The target is a nuclear transport factor 2 family protein from an Anaerolineales bacterium, and the sequence used here may be just one domain of it. Its site combines helices, strands and loops, mixing hydrophobic side chains with polar and charged ones.

Target sequence: MVRPARPVALMTTPSPLQAAAAFLEAFDNLDWEPFSRAIAPDATIFMPFANVIRRLDGHEQIAAVFQPFFAQVRQQRPGPPYLNLHPLDLTCQQSGHLALVTFHLDDGPIWCRRTLIFEQLQGQWLLIHLHASNMPTIPTPS

Starting minibinder, 76 residues: MTEKEKKEKVFDLAKNLLIAYEVGGISEEDVMDQYRKDFTDKEIKVIRDLVLMFYQQRGLTEERLEEIYEEVKKLN

Computed backbone of the complex, before any changes:
């Protein structure tokens, strides 16, 4: 087994898994600056927020949804961390300058499927697409 | 606890459960445990079942929050 060499700061590029971890940490901390900085300007997002049905296109639409959401969560939960996310089955599939990072979240009654797509732009892995779907694991009563 | 205080706590639990279901990965048991001092197990279950149902039907409104509180009141 080959252990990774110590990175030389100017000569190493962060991996897409490191970018995903940093993005999820920013989300977990509701930290707007690094969260938004990790997202490409033309990124698209599907989020399973109950009142957001359509795809969010670009920074303006993403901010219009996520900034109020961050504020709401800060009012209702202690933190940091506010969300305490625990990704399961985290994997990365890389093809050239694109990386597909997928994982699950287990919320008890809801099994969550998450897809993050990063593109390497000017030496940085930026999120260009996020798709989140939630699936009930227990049939809805009534 | 007063009727007003109980209503506020029903709303708080409902809103926190909705956040958990939207984000994914937040344990609903951890959320509900924060309220076991305030509510019986029956009351928590009613709130939880209604929030989960309303999440699947585009979430909570003021009207739906009031409906949850009214259902909790029926348990005496």

All structures and outcomes below come from computation, and none has been measured in a lab. Each mutant carries substitutions in the binder and is compared with the template, meaning the best design so far.

## Mutant 1: Y21R and I26Y

Problem: The binder's Tyr21 rests on target Pro109 and Ile110, and its loop residue Ile26 on target Arg77 and Leu83. What do Y21R and I26Y do?

Solution: Predicted binding is about the same, so the template stays. Arg21 keeps a backbone hydrogen bond to target Asn134 but loses Pro109. Tyr26 reaches target Tyr82 and Asn84 and forms backbone hydrogen bonds, while binder Tyr55 loses its bond to Asn134. Gains and losses may cancel.

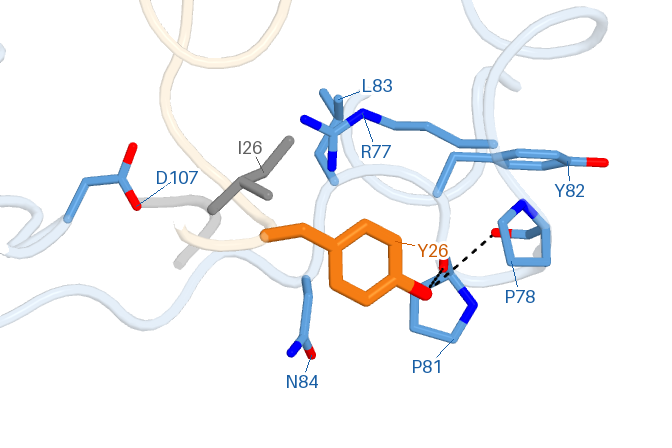
I26Y near target Arg77, Tyr82, Leu83 and Asn84, with the old side chain gray, the new one orange and target residues blue. Here and below, any dashes link polar atoms that lie close in one sampled model; the text counts only contacts that most of the models share.

## Mutant 2: V23F and S27F

Problem: Val23, in the binder's first helix, sits against target Phe69 and Leu83, while loop residue Ser27 grazes target Asp107. How do V23F and S27F fare?

Solution: The pair is predicted to impair binding and is dropped. The complex cannot be modelled reliably, though one possibility is that a ring overfills the valine's space.

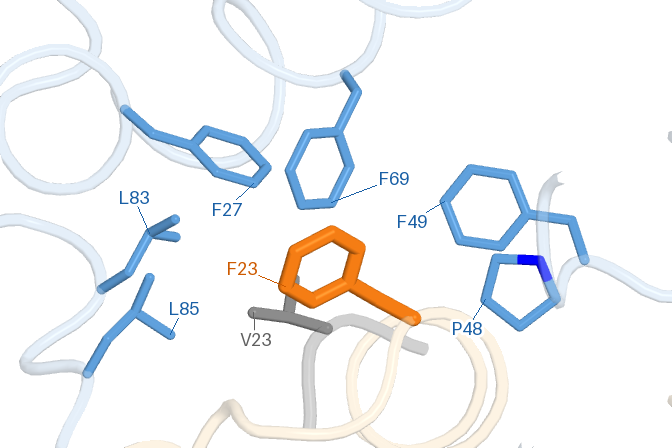
V23F among target Phe27, Phe49, Phe69 and Leu83.

## Mutant 3: E28M and R58I

Problem: Glu28, in the binder's second helix, touches target Pro109, and loop residue Arg58 touches target Ile53. What happens when E28M and R58I make both hydrophobic?

Solution: This mutant badly underperforms in silico and is discarded. Its placement is uncertain, leaving no contacts to explain why.

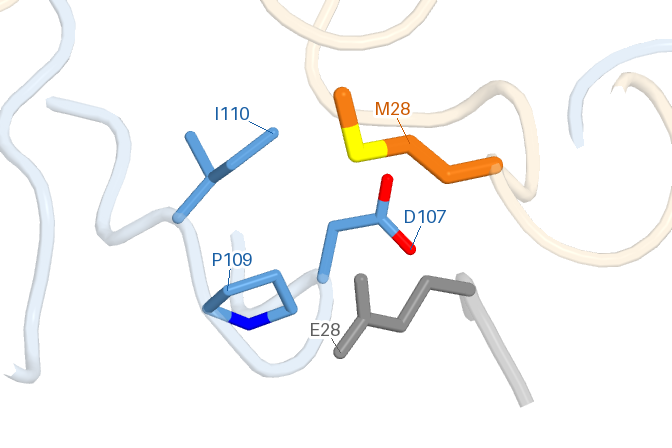
E28M beside target Asp107, Pro109 and Ile110.

## Mutant 4: E28D and Y55F

Problem: E28D shortens the acid beside target Pro109. Y55F removes the hydroxyl from a loop tyrosine that lies on target Ala50 and Ile110 and hydrogen-bonds to Asn134 and the Pro48 backbone. What follows?

Solution: A weaker binder is expected, and the template stands. No dependable binding geometry emerges. The missing hydroxyl might matter, but this pair cannot separate the two effects.

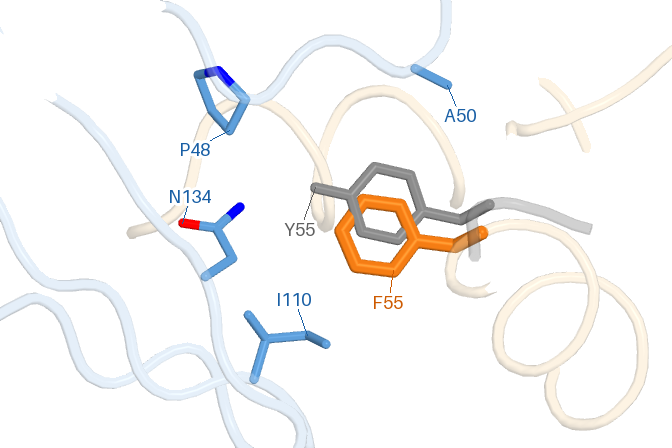
Y55F near target Pro48, Ala50, Ile110 and Asn134.

## Mutant 5: E22H and I26V

Problem: Glu22, in the binder's first helix, leans on target Phe49 and hydrogen-bonds to the Ala50 backbone. Ile26 contacts target Arg77 and Leu83. What comes of E22H and I26V?

Solution: The modelled interface deteriorates sharply, with no trustworthy placement, and neither substitution is kept. Histidine may be unable to reproduce glutamate's hydrogen bond, and valine offers less surface to pack with.

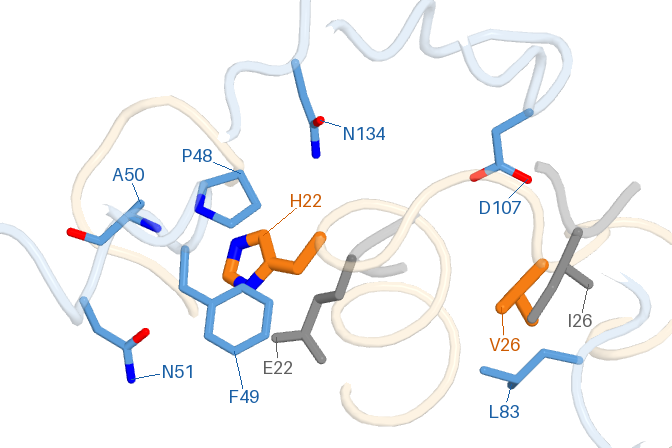
E22H and I26V with target Phe49, Ala50, Leu83 and Asn134.

## Mutant 6: I19M and Y21H

Problem: In the binder's first helix, Ile19 meets target Val73 and Gln76, and Tyr21 covers target Pro109 and Ile110. How do I19M and Y21H compare?

Solution: They underperform in silico and are set aside. Met19 trades target Gln76 for Phe69, and His21 adds a hydrogen bond to target Asp107. However, binder Val23 loses target Leu83, and binder Tyr55 loses target Pro48 and Ala50. The contacts give no clear cause.

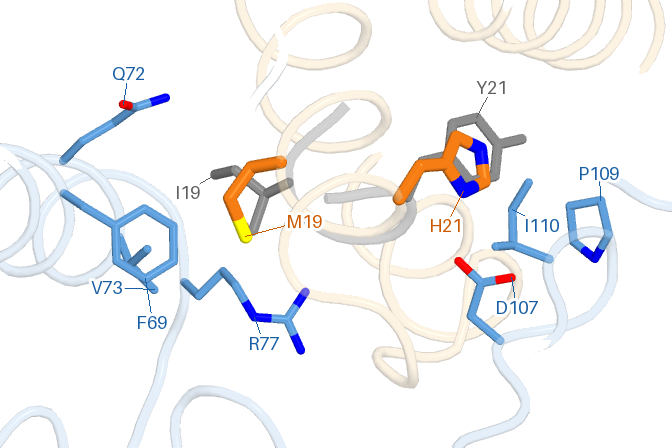
Y21H and I19M near target Phe69, Val73, Asp107, Pro109 and Ile110.

## Mutant 7: G25E and Y55K

Problem: The binder's loop residue Gly25 brushes target Asn84, Leu105, Asp106, Asp107 and Cys112, while Tyr55 hydrogen-bonds to target Pro48 and Asn134. What do the charges of G25E and Y55K bring?

Solution: Binding is predicted to be severely impaired, so the template is unchanged. No reliable complex appears. Glutamate may crowd a tight spot near two target aspartates, and lysine lacks tyrosine's flat packing face.

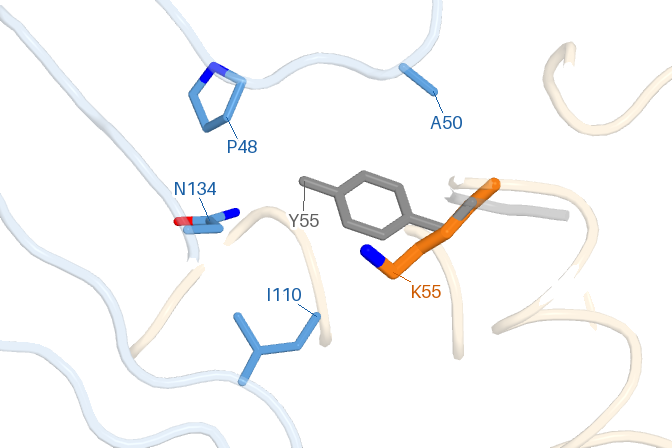
Y55K, laid onto the template's pose, near target Pro48, Ala50, Ile110 and Asn134.

## Mutant 8: K15V and E28D

Problem: Lys15, in the binder's first helix, touches target Gln76, and Glu28 touches target Pro109. What is the effect of K15V with E28D?

Solution: The modelled interface holds level, and the template stays. Both shorter side chains keep their partners. Since E28D is tolerated here, Y55F becomes the likelier culprit in mutant 4.

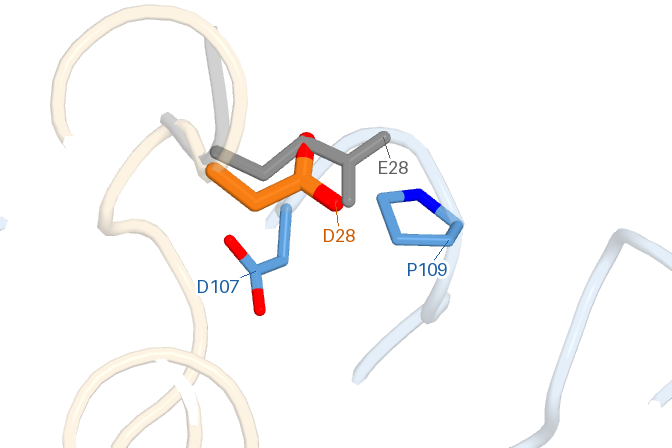
E28D next to target Asp107 and Pro109.

## Mutant 9: E22L and Y55E

Problem: The binder's Glu22 and Tyr55 both hydrogen-bond to the backbone of one target loop, at Ala50 and Pro48 respectively. How does it respond to E22L and Y55E?

Solution: The mutant is expected to be a far weaker binder and is dropped. Its position on the target is unresolved. Leucine's side chain cannot hydrogen-bond and glutamate has no ring, so either substitution could be responsible.

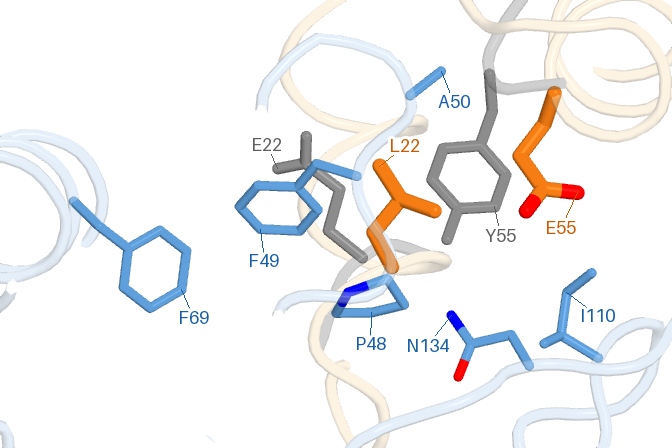
E22L and Y55E around target Pro48, Phe49, Ala50 and Asn134.

## Mutant 10: G25Q and L52I

Problem: G25Q adds a neutral side chain where the binder skims target Asn84 and Asp107. L52I reshapes a third-helix leucine that rests on target Ile110. What results?

Solution: The modelled interface deteriorates greatly, leaving no credible arrangement, and the template remains. Alongside mutant 7, this suggests that position 25 lacks room for a long side chain, though neither mutant tests it alone.

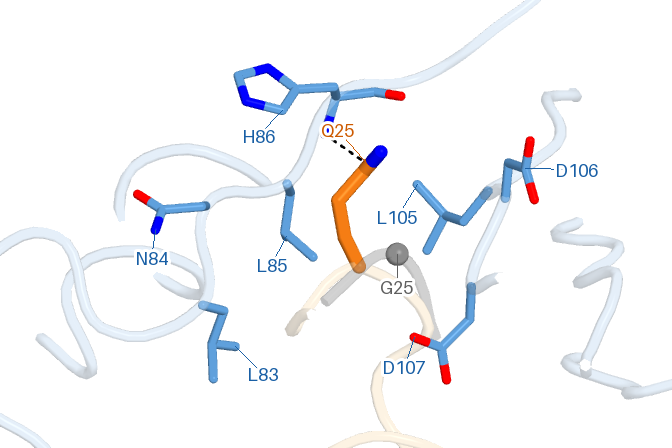
G25Q near target Asn84, Leu105, Asp106 and Asp107.

## Mutant 11: I19F and Q57E

Problem: The binder's Ile19 lies against target Val73 and Gln76, while loop residue Gln57 has no lasting partner. What do I19F and Q57E change?

Solution: The pair is predicted to improve binding and becomes the template. Phe19 spans target Phe69, Gln72 and Val73, while Glu57 stays unengaged. Binder Gly25 gains a backbone hydrogen bond with target Asn84, and binder Asp30 a salt bridge with target Arg77, although Tyr55 lets go of target Pro48 and Ala50. The ring plausibly covers the target helix better, but its effect is not isolated.

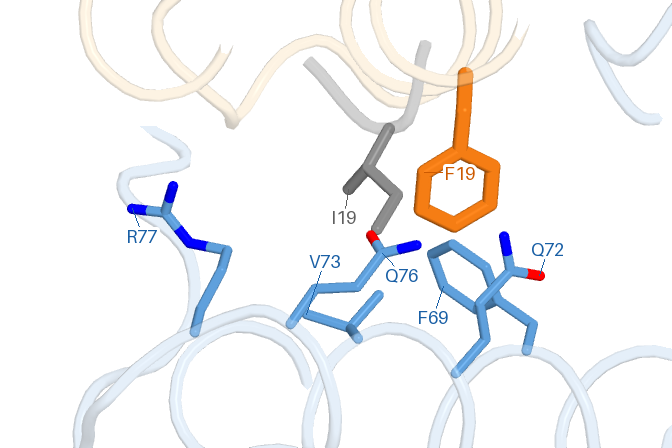
I19F against target Phe69, Gln72, Val73 and Gln76.

## Mutant 12: E22D and L52K

Problem: The binder's Glu22 now hydrogen-bonds to target Ala50 and Asn134, and Leu52 covers target Pro109 and Ile110. Where do E22D and L52K lead?

Solution: A much weaker binder is expected, and both are discarded. The model finds no convincing complex. Aspartate may fall short of the Ala50 backbone, while lysine brings charge to a hydrophobic patch.

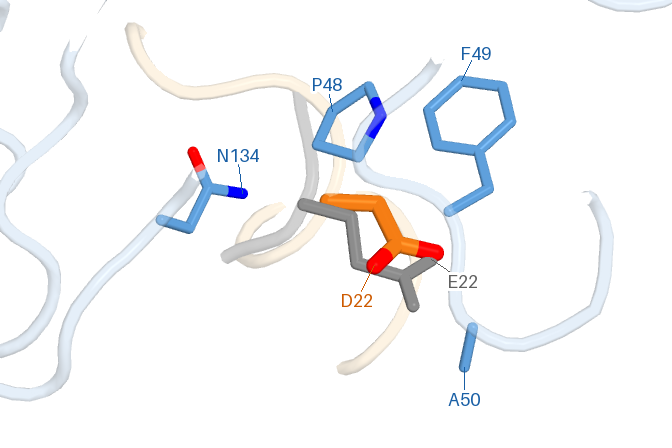
E22D near target Pro48, Phe49, Ala50 and Asn134.

## Mutant 13: S27P and G59P

Problem: In the binder's loops, Ser27 only grazes target Arg77 and Asp107, and Gly59 grazes target Ala50. What do S27P and G59P do?

Solution: This mutant outperforms in silico and takes over as template. The prolines themselves make little contact. Elsewhere, binder Gly25 gains a backbone hydrogen bond to target Asp107, Phe19 reaches target Phe49, and Ile26 reaches target Val73. Proline restricts the backbone, so one or both may hold a loop in a useful shape.

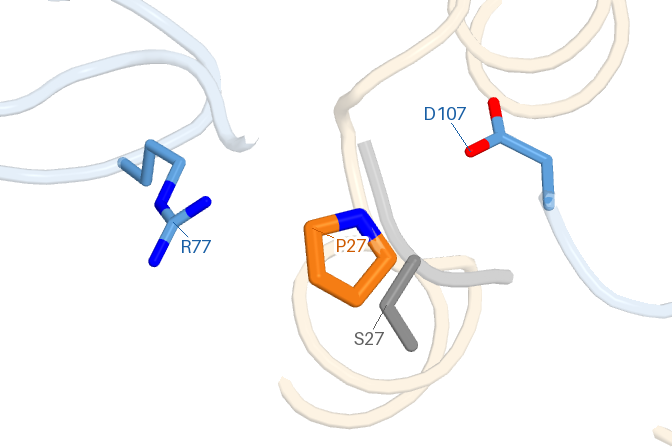
S27P beside target Arg77 and Asp107.

## Mutant 14: N16A and R58M

Problem: Asn16, in the binder's first helix, lightly touches target Gln76, and Arg58 now rests on target Ala50. How do N16A and R58M fare?

Solution: They are predicted to impair binding greatly and are not kept. Neither new residue holds a steady contact, and the three contacts just gained by Phe19, Gly25 and Ile26 vanish. Arg58, also replaced in mutant 3, may help seat the binder.

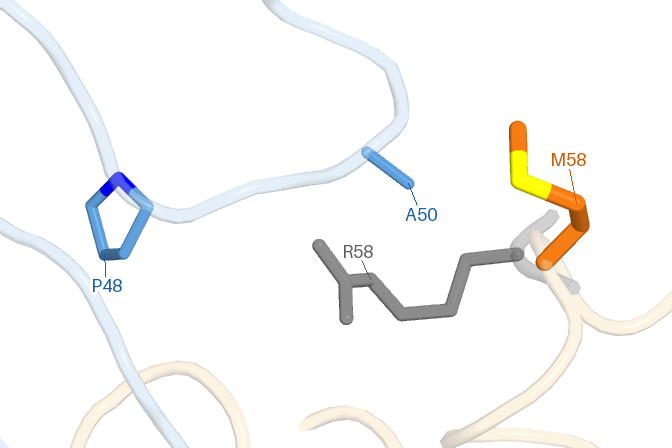
R58M near target Pro48 and Ala50.

## Mutant 15: Q34K and R64E

Problem: Gln34, in the binder's second helix, hydrogen-bonds to the backbone of target Gln76. Arg64, in the fourth helix, has no steady partner. What happens with Q34K and R64E?

Solution: The modelled interface improves, making this the template. Lys34 keeps the hydrogen bond, and Glu64 remains unengaged. Binder Glu22, Val23 and Glu57 gain packing on target Ala50, Phe27 and Pro48 respectively, while contacts with target Phe49 and Val73 thin out. This reshuffling does not clearly explain the gain.

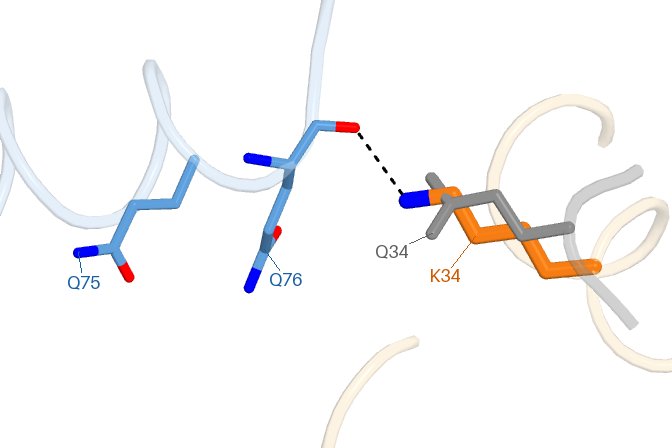
Q34K near target Gln75 and Gln76.

## Mutant 16: F19Q and Y55G

Problem: The binder's Phe19 covers target Phe69, Gln72, Val73 and Gln76. Tyr55 hydrogen-bonds to target Asn134 and lies against Pro136. What follows from F19Q and Y55G?

Solution: The mutant underperforms in silico by a wide margin, and the template stays. Gln19 keeps target Phe69 and hydrogen-bonds to Gln72, but Gly55 has no lasting contact, and binder Val23 loses target Leu83. A few new contacts elsewhere apparently cannot make up for two lost rings.

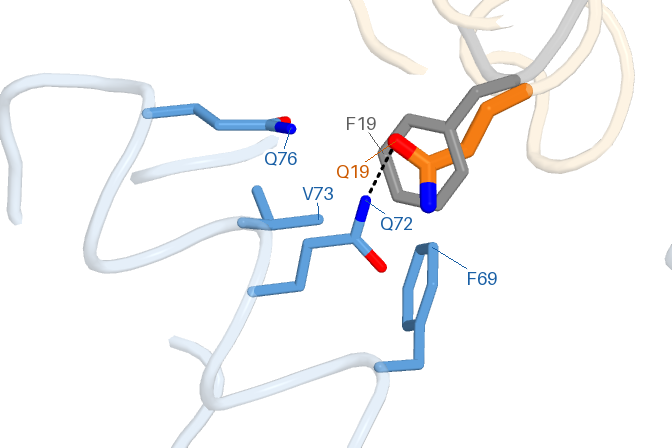
F19Q near target Phe69, Gln72, Val73 and Gln76.

## The resulting design

Mutant 15 is the best overall, carrying I19F, S27P, Q34K, Q57E, G59P and R64E. Its interface is modelled with confidence, and it is expected to be a far stronger binder than the starting design.

Final sequence: MTEKEKKEKVFDLAKNLLFAYEVGGIPEEDVMDKYRKDFTDKEIKVIRDLVLMFYQERPLTEEELEEIYEEVKKLN

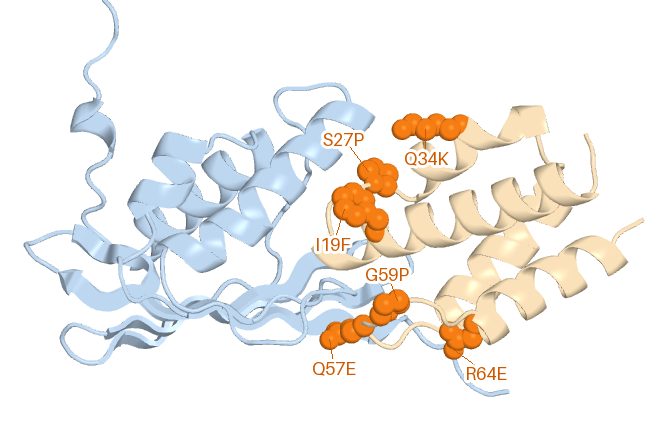
The final complex, with the target pale blue, the binder pale orange and side chains that differ from the start as orange spheres.

## What this target wants

The predictions favor an interface built on the binder's first helix and the loop after it: an aromatic ring at 19 against target Phe69 and Val73, glutamate at 22 for the target Ala50 backbone, and a compact hydrophobic residue at 23 near target Phe69 and Leu83. Glycine at 25 lets the backbone hydrogen-bond to target Asn84 and Asp107.

Around this core, they favor leucine at 52 on target Pro109 and Ile110, tyrosine at 55 by target Asn134, and arginine at 58. Binder Asp30 pairs with target Arg77, Lys34 bonds to the target Gln76 backbone, and prolines suit loop positions 27 and 59. Positions 15, 21, 26 and 28 tolerate some change.

Because substitutions came in pairs, individual effects remain inferences. Still, the predictions argue against long side chains at 25, a ring at 23, charge at 52, and replacing Glu22, Tyr55 or Arg58.